# A Helical Minibinder Against an SRPBCC Family Protein

The surface covered by this binder combines a helical patch of leucine, methionine and phenylalanine with loops that present proline, another phenylalanine and several basic side chains. It belongs to an SRPBCC family protein from an Acidimicrobiales bacterium.

Target sequence: MPDQIVVERSQHISAAPADVFAHVVDLTKWGQWSPWDSKDPNMQKTFTGDAGTVGSGYSWVGNRNVGEGRMTITDVDAPNRVTIDLEFLKPFKDHSVSELSVAQSGDGSQVTWKMITENTLMKKFMGIFKSLDKMVGPDFEKGLAGLKRITEA

The binder has 63 residues arranged in three helices.

Starting binder sequence: SYVEELEQLLEFAKLLLEEPEYLNFAINEDLDPNSPKFKKKYRKHKKKFKEIVKEVKEELKKQ

Predicted complex (target, then binder):
Amino acid sequence: MPDQIVVERSQHISAAPADVFAHVVDLTKWGQWSPWDSKDPNMQKTFTGDAGTVGSGYSWVGNRNVGEGRMTITDVDAPNRVTIDLEFLKPFKDHSVSELSVAQSGDGSQVTWKMITENTLMKKFMGIFKSLDKMVGPDFEKGLAGLKRITEA
Amino acid sequence: SYVEELEQLLEFAKLLLEEPEYLNFAINEDLDPNSPKFKKKYRKHKKKFKEIVKEVKEELKKQ
Repeated sequence: MPDQIVVERSQHISAAPADVFAHVVDLTKWGQWSPWDSKDPNMQKTFTGDAGTVGSGYSWVGNRNVGEGRMTITDVDAPNRVTIDLEFLKPFKDHSVSELSVAQSGDGSQVTWKMITENTLMKKFMGIFKSLDKMVGPDFEKGLAGLKRITEA
Repeated sequence: SYVEELEQLLEFAKLLLEEPEYLNFAINEDLDPNSPKFKKKYRKHKKKFKEIVKEVKEELKKQ
């Protein structure tokens, strides 16, 4: 098995799982809460397929801060889980799998954002400067906080 | 492949030397490239970028 890195963050949200999941499974709604839109406000976005379904996708072409890549939904277990294949094309090729899970928790939801990726030579190099957990984890935290704000409002 | 990973690493290390602003991508920060903080951080890591270029070039010759 290849050497892997896992990054995971969770957030409690005082909203029903179905309401939270609706913003996660529909890639066209990610701009309302995702942590990455502010890094390139001129980023070109392309959406394909039927929103919220397996095979639906989102492609971006942006500046040096966001690069170029594509997300594809590969599995949906509504209203509890979506699995997303993530391909980066620029500045270098990379691949990861993200899973966003929504579980009933009291009167609300416990939301978990998990990413799994290979610990490639590039990632080992970048890890000299900052671990992938420290690099990506705060973005996950920011995104989950954004999701909390828009779903609790 | 191993060779493709080496080639990508070489190209990115070279990019960091040629276009310092890509440091922001490498460490996922949005520092002003003209700021003292950015310049200090870049200067600290520049030696390592040069070492990686040298090491990867030598490793590629072995392939």

All structures and binding effects described here come from prediction rather than experiment. Each mutant is compared with the parent sequence, the best design up to that point, and its substitutions are carried forward only if it improves on that parent.

## The middle of helix 1

The first mutant changes binder phenylalanine 12 to valine, and the modelled interface deteriorates. Phe12 rests against target Pro91, Phe92 and Met122, linking a loop to the helical patch. The shorter valine no longer reaches Pro91. Binder Tyr22 also loses that proline, and the salt bridge from binder Glu19 to target Arg64 disappears.

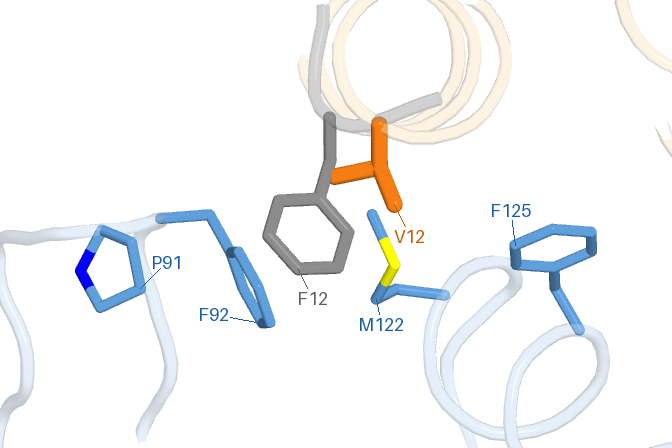
Binder phenylalanine 12 to valine, with the old side chain in gray, the new one in orange, and target Pro91, Phe92, Met122 and Phe125 in blue. Each close-up shows one of several predicted models, with close polar atoms joined by dashes; the text counts only contacts that most of the models share.

Combining leucine 9 to phenylalanine with aspartate 30 to glutamine is predicted to be damaging. The new ring in helix 1 adds target Met122 to leucine's contact with Phe125, and the loop glutamine hydrogen-bonds to target Asn65, which aspartate only grazes. However, binder Glu5 loses target Thr120, and binder Phe25 loses Asn65. New contacts can come at the expense of old ones, although neither substitution can be blamed individually.

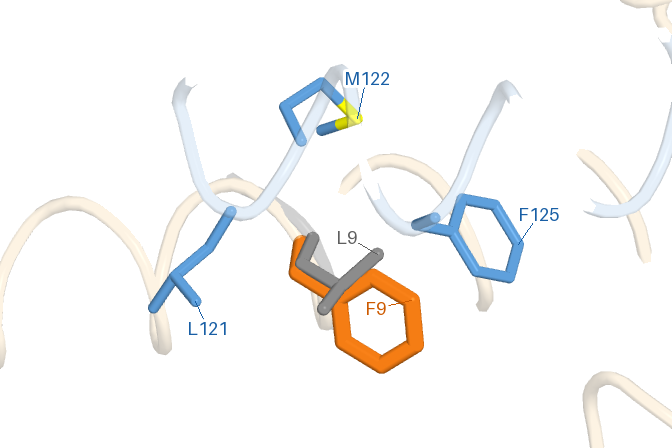
Binder leucine 9 to phenylalanine, beside target Leu121, Met122 and Phe125.

With phenylalanine 12 to glutamine and leucine 15 to asparagine, the modelled interface deteriorates sharply, and the binder can no longer be placed reliably. Both substitutions turn nonpolar side chains into polar amides. Binder Leu15 only brushes target Pro91, so losing the well-packed Phe12 is the likelier cause, but the effects are not separated.

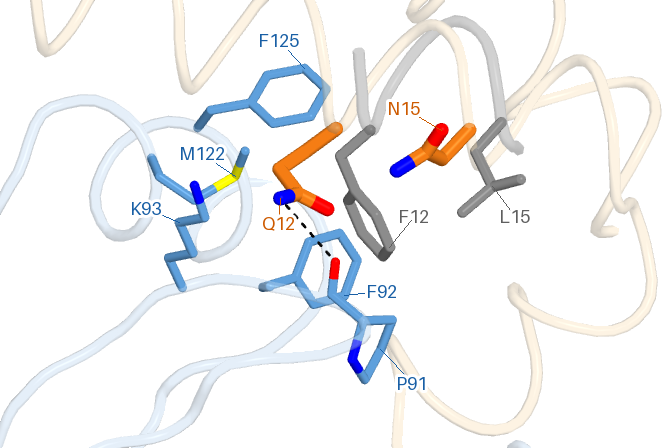
Binder phenylalanine 12 to glutamine and leucine 15 to asparagine, with target Pro91, Phe92, Lys93, Met122 and Phe125.

Changing phenylalanine 12 to isoleucine is predicted to be damaging. Like valine, isoleucine keeps target Phe92 and Met122 but misses Pro91. Binder Gln8 and Phe25 also stop packing against target Lys93 and Asn65, respectively. Hydrophobicity alone appears insufficient without the reach of the ring.

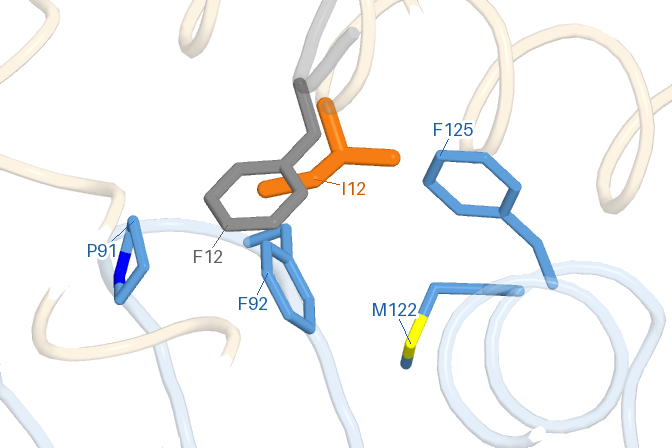
Binder phenylalanine 12 to isoleucine, among target Pro91, Phe92, Met122 and Phe125.

## Helices 2 and 3

When binder glutamate 21 is changed to arginine, the modelled interface deteriorates. This helix 2 glutamate forms a salt bridge with target Arg64, whereas arginine brings positive charges together. The neighboring bridge from binder Glu19 is lost too, consistent with repulsion disturbing the whole site.

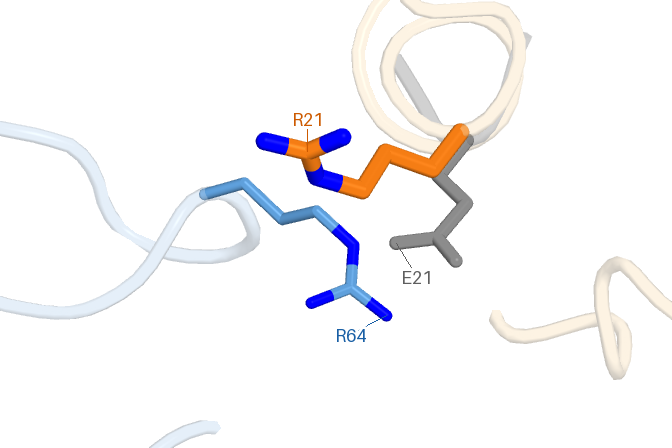
Binder glutamate 21 to arginine, next to target Arg64.

Isoleucine 27 to valine, also in helix 2, is predicted to be tolerated, with no clear gain, so the parent sequence stays. Either side chain lies against target Phe129. The hydrogen bond to target Lys130 survives, as expected for one made by the binder's backbone.

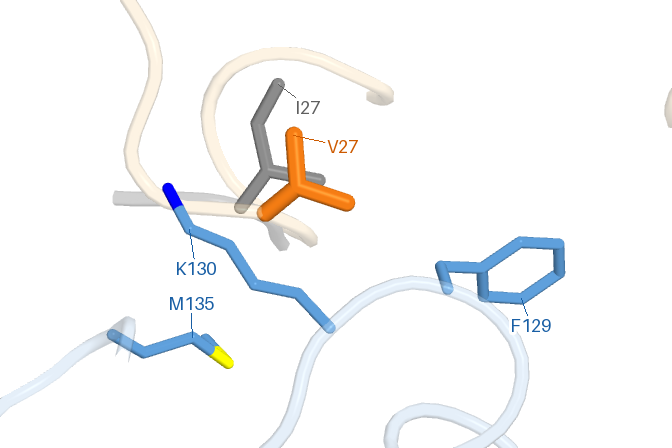
Binder isoleucine 27 to valine, with target Phe129, Lys130 and Met135.

In helix 3, isoleucine 52 to phenylalanine leaves the modelled interface about as good as before and is not kept. The ring retains target Phe125 and reaches Ile128, while helix 1 gains some packing but loses target Thr120. There seems to be room here for a larger side chain, without a net reward.

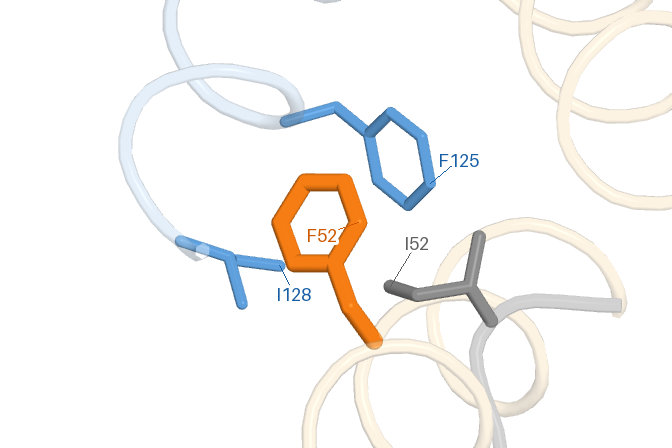
Binder isoleucine 52 to phenylalanine, near target Phe125 and Ile128.

Histidine 45 to phenylalanine, on the same helix, is predicted to be tolerated but does not displace the parent sequence. Both rings sit against target Phe129, suggesting that histidine's polar nitrogens are dispensable. Gains and losses of contact along helix 1 apparently balance.

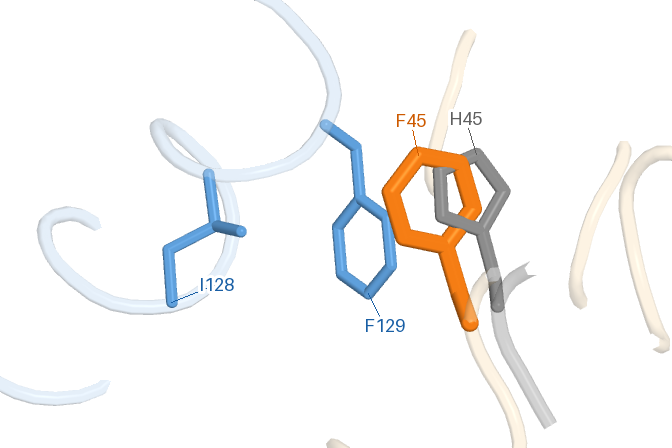
Binder histidine 45 to phenylalanine, beside target Ile128 and Phe129.

## The amino-terminal end of helix 1

Changing binder glutamate 5 to lysine is predicted to be severely damaging. Glutamate lies along target Thr120 and Leu121 and hydrogen-bonds to the Leu121 backbone, whereas the mutant has no dependable bound arrangement. A carboxylate can accept a hydrogen bond from a backbone amide and lysine's ammonium group cannot, which may explain the loss.

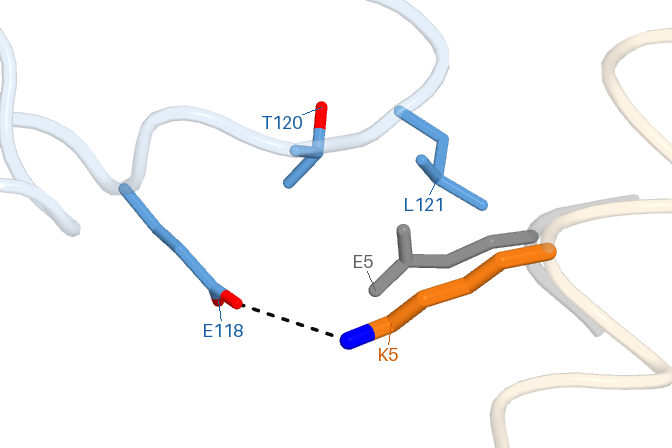
Binder glutamate 5 to lysine, with target Glu118, Thr120 and Leu121.

One helical turn along, glutamine 8 to lysine makes the modelled interface deteriorate greatly. Glutamine packs against target Lys93 and hydrogen-bonds to its backbone. Lysine plausibly disrupts that bond and repels Lys93, although the mutant's position on the target is too uncertain to show this.

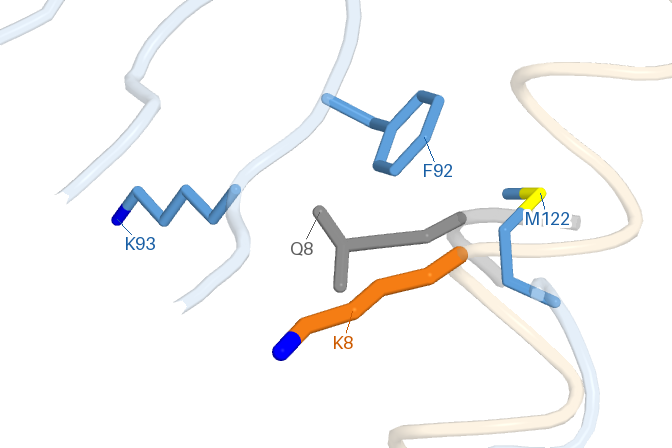
Binder glutamine 8 to lysine, near target Phe92, Lys93 and Met122.

## Around target Arg64, Phe125 and Phe129

The next mutant pairs glutamate 19 to aspartate with phenylalanine 49 to tyrosine, and the modelled interface improves. The shorter acid, in the loop after helix 1, keeps the salt bridge to target Arg64 and now also packs against it. In helix 3, tyrosine preserves the aromatic contacts with target Phe125 and Phe129. Either substitution or both could supply the benefit, and both enter the parent sequence.

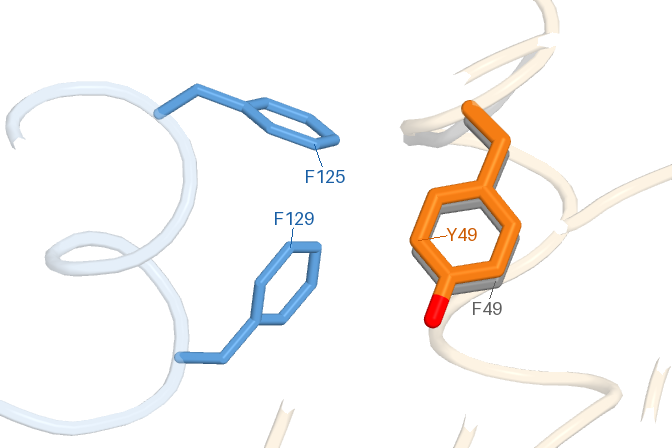
Binder phenylalanine 49 to tyrosine, with target Phe125 and Phe129.

On this new parent, alanine 13 to valine together with lysine 48 to arginine is predicted to be highly damaging. In helix 1, valine reaches target Phe125, where alanine has no lasting target contact. In helix 3, lysine rests on target Phe129, but arginine finds no steady partner. This mutant alone cannot apportion the damage.

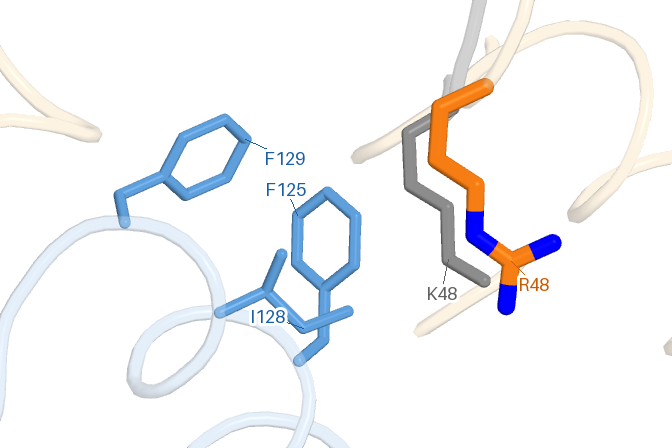
Binder lysine 48 to arginine, near target Phe125, Ile128 and Phe129.

With alanine 13 to valine alone, the modelled interface again deteriorates sharply, so this substitution is sufficient for a large loss. Valine gains target Phe125, but binder Gln8, Leu9 and Phe12 lose their packing against target Lys93, Met122 and Pro91, respectively. In this parent, the added bulk may shift how helix 1 sits.

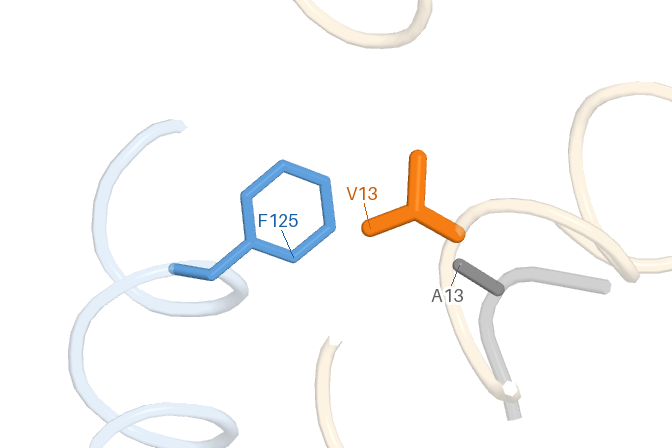
Binder alanine 13 to valine, beside target Phe125.

Lysine 48 to arginine by itself is predicted to be damaging, though less so than the pair. Here arginine keeps target Phe129 and adds Phe125, so the contacts do not explain the decline.

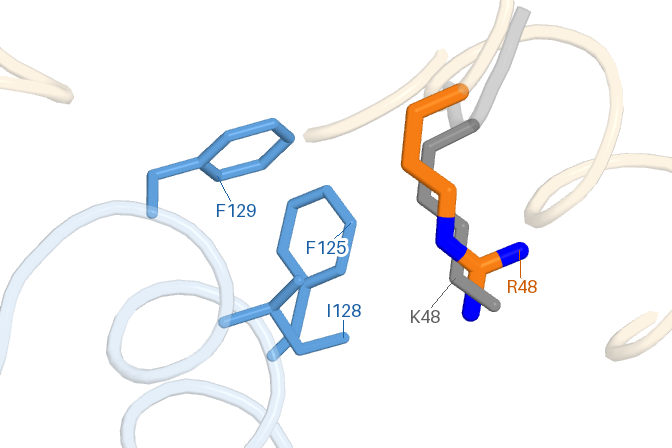
Binder lysine 48 to arginine, with target Phe125, Ile128 and Phe129.

Changing leucine 16 to arginine in helix 1 causes the modelled interface to deteriorate severely. Leucine lies against target Phe125, while the arginine mutant yields no trustworthy complex. The likely difficulty is the cost of burying a charged group on a nonpolar patch.

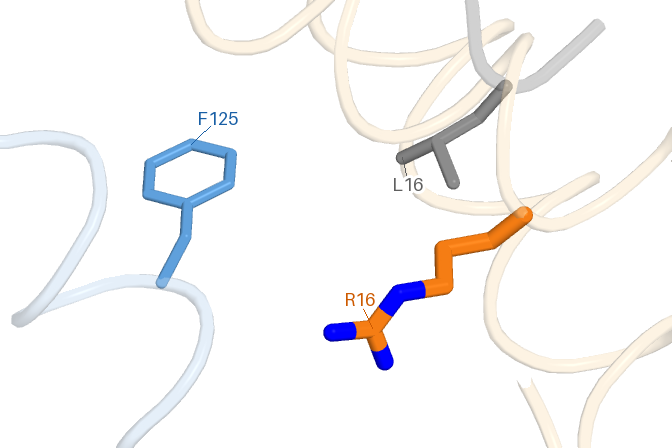
Binder leucine 16 to arginine, next to target Phe125.

Alanine 13 to valine combined with lysine 41 to leucine is predicted to be strongly damaging. Neither side chain at position 41, in helix 3, engages the target consistently. Valine again meets target Phe125, and binder Gln8 again loses its packing against target Lys93. A new hydrogen bond from binder Asp30 to target Asn65 evidently does not compensate.

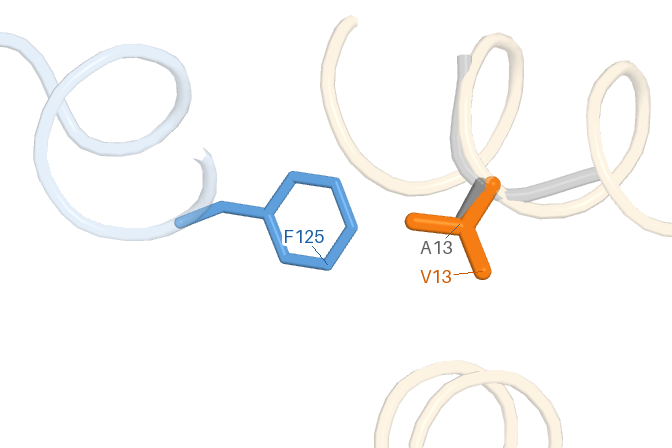
Binder alanine 13 to valine, shown with target Phe125.

## The end of helix 2

Isoleucine 27 to aspartate is predicted to be advantageous and joins the parent sequence. Before and after this substitution, the position's only steady contact is its backbone hydrogen bond to target Lys130, so the contacts leave the gain unexplained. An acid may suit the neighborhood of that lysine, but it forms no salt bridge in the model.

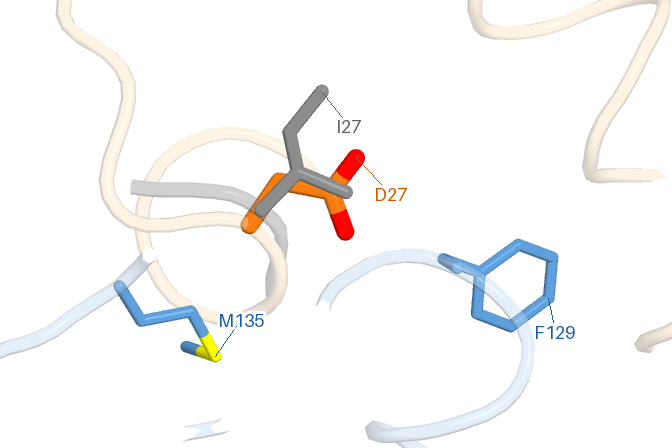
Binder isoleucine 27 to aspartate, near target Phe129 and Met135.

## The face of helix 1 against target Phe125

When alanine 13 to valine is made in the parent carrying Asp27, the modelled interface improves, and the substitution is kept. Valine adds the same contact with target Phe125, this time with no packing lost elsewhere, although binder Lys41 comes near the like-charged target Lys130. This parent differs from the previous one only at position 27. How that reverses the effect is unclear, but it shows that a substitution's predicted value can depend on its background.

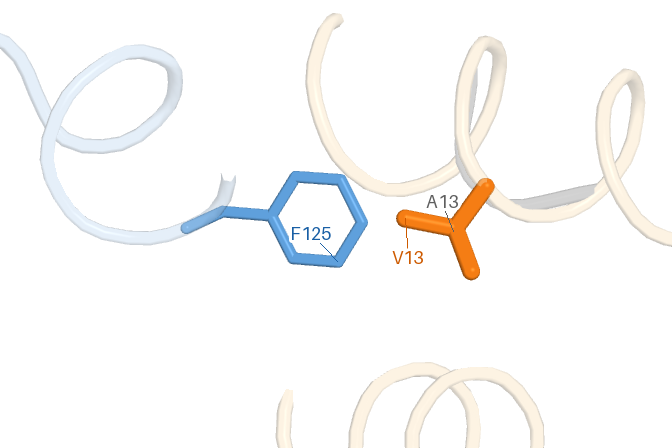
Binder alanine 13 to valine, alongside target Phe125.

Phenylalanine 12 to leucine is predicted to be severely damaging and is discarded. Leucine retains target Phe92, Met122 and Phe125 but, like valine and isoleucine, misses Pro91. Binder Gln8 loses both its hydrogen bond and its packing with target Lys93, and binder Leu9 loses Met122. The ring may therefore help to seat its neighbors.

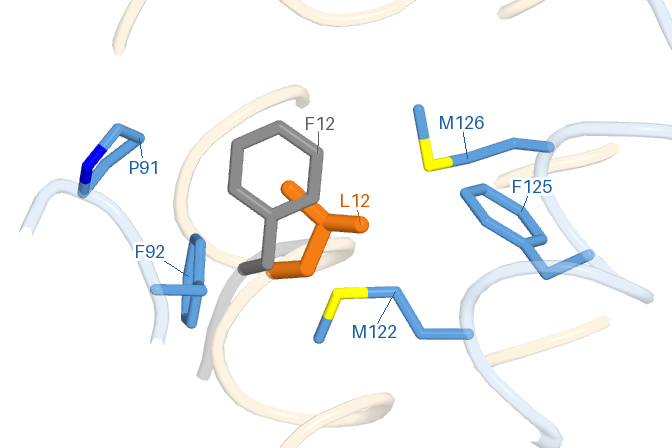
Binder phenylalanine 12 to leucine, among target Pro91, Phe92, Met122, Phe125 and Met126.

## The interface as a whole

The best design carries alanine 13 to valine, glutamate 19 to aspartate, isoleucine 27 to aspartate and phenylalanine 49 to tyrosine. Its modelled interface improves greatly on the starting one and is predicted with confidence.

Final binder sequence: SYVEELEQLLEFVKLLLEDPEYLNFADNEDLDPNSPKFKKKYRKHKKKYKEIVKEVKEELKKQ

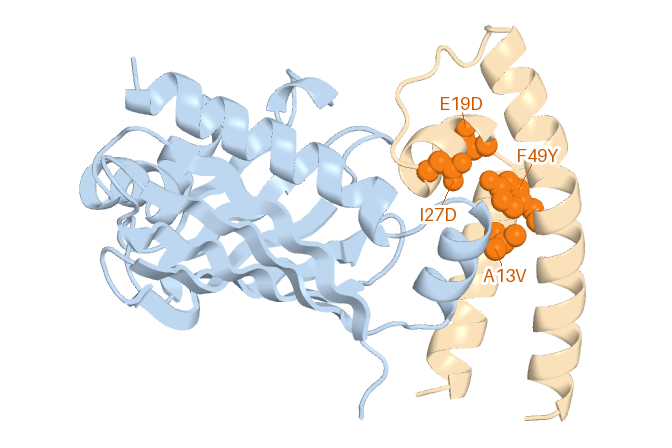
The whole final complex, with the target in pale blue, the binder in pale orange, and side chains that differ from the start as orange spheres.

The predictions favor a nonpolar center, with binder Leu9, Phe12, Leu16, Tyr49 and Ile52 gathered around target Phe125. Position 12 does best with phenylalanine, the only residue tried there that is seen to reach target Pro91. Binder positions 45 and 52 accept phenylalanine without benefit, position 48 prefers lysine to arginine, and Val13 helps only in the background containing Asp27.

Around this center, the predictions favor hydrogen-bonding and acidic side chains: binder Glu5 and Gln8 for the target backbone at Leu121 and Lys93, acids at binder positions 19 and 21 for target Arg64, and binder Asp27 near target Lys130. Binder Asn28 and Glu29 also make polar contacts, but their importance is untested. The substitutions to avoid, by these predictions, are those that put positive charge at binder positions 5, 8, 16 or 21, or remove the ring at position 12.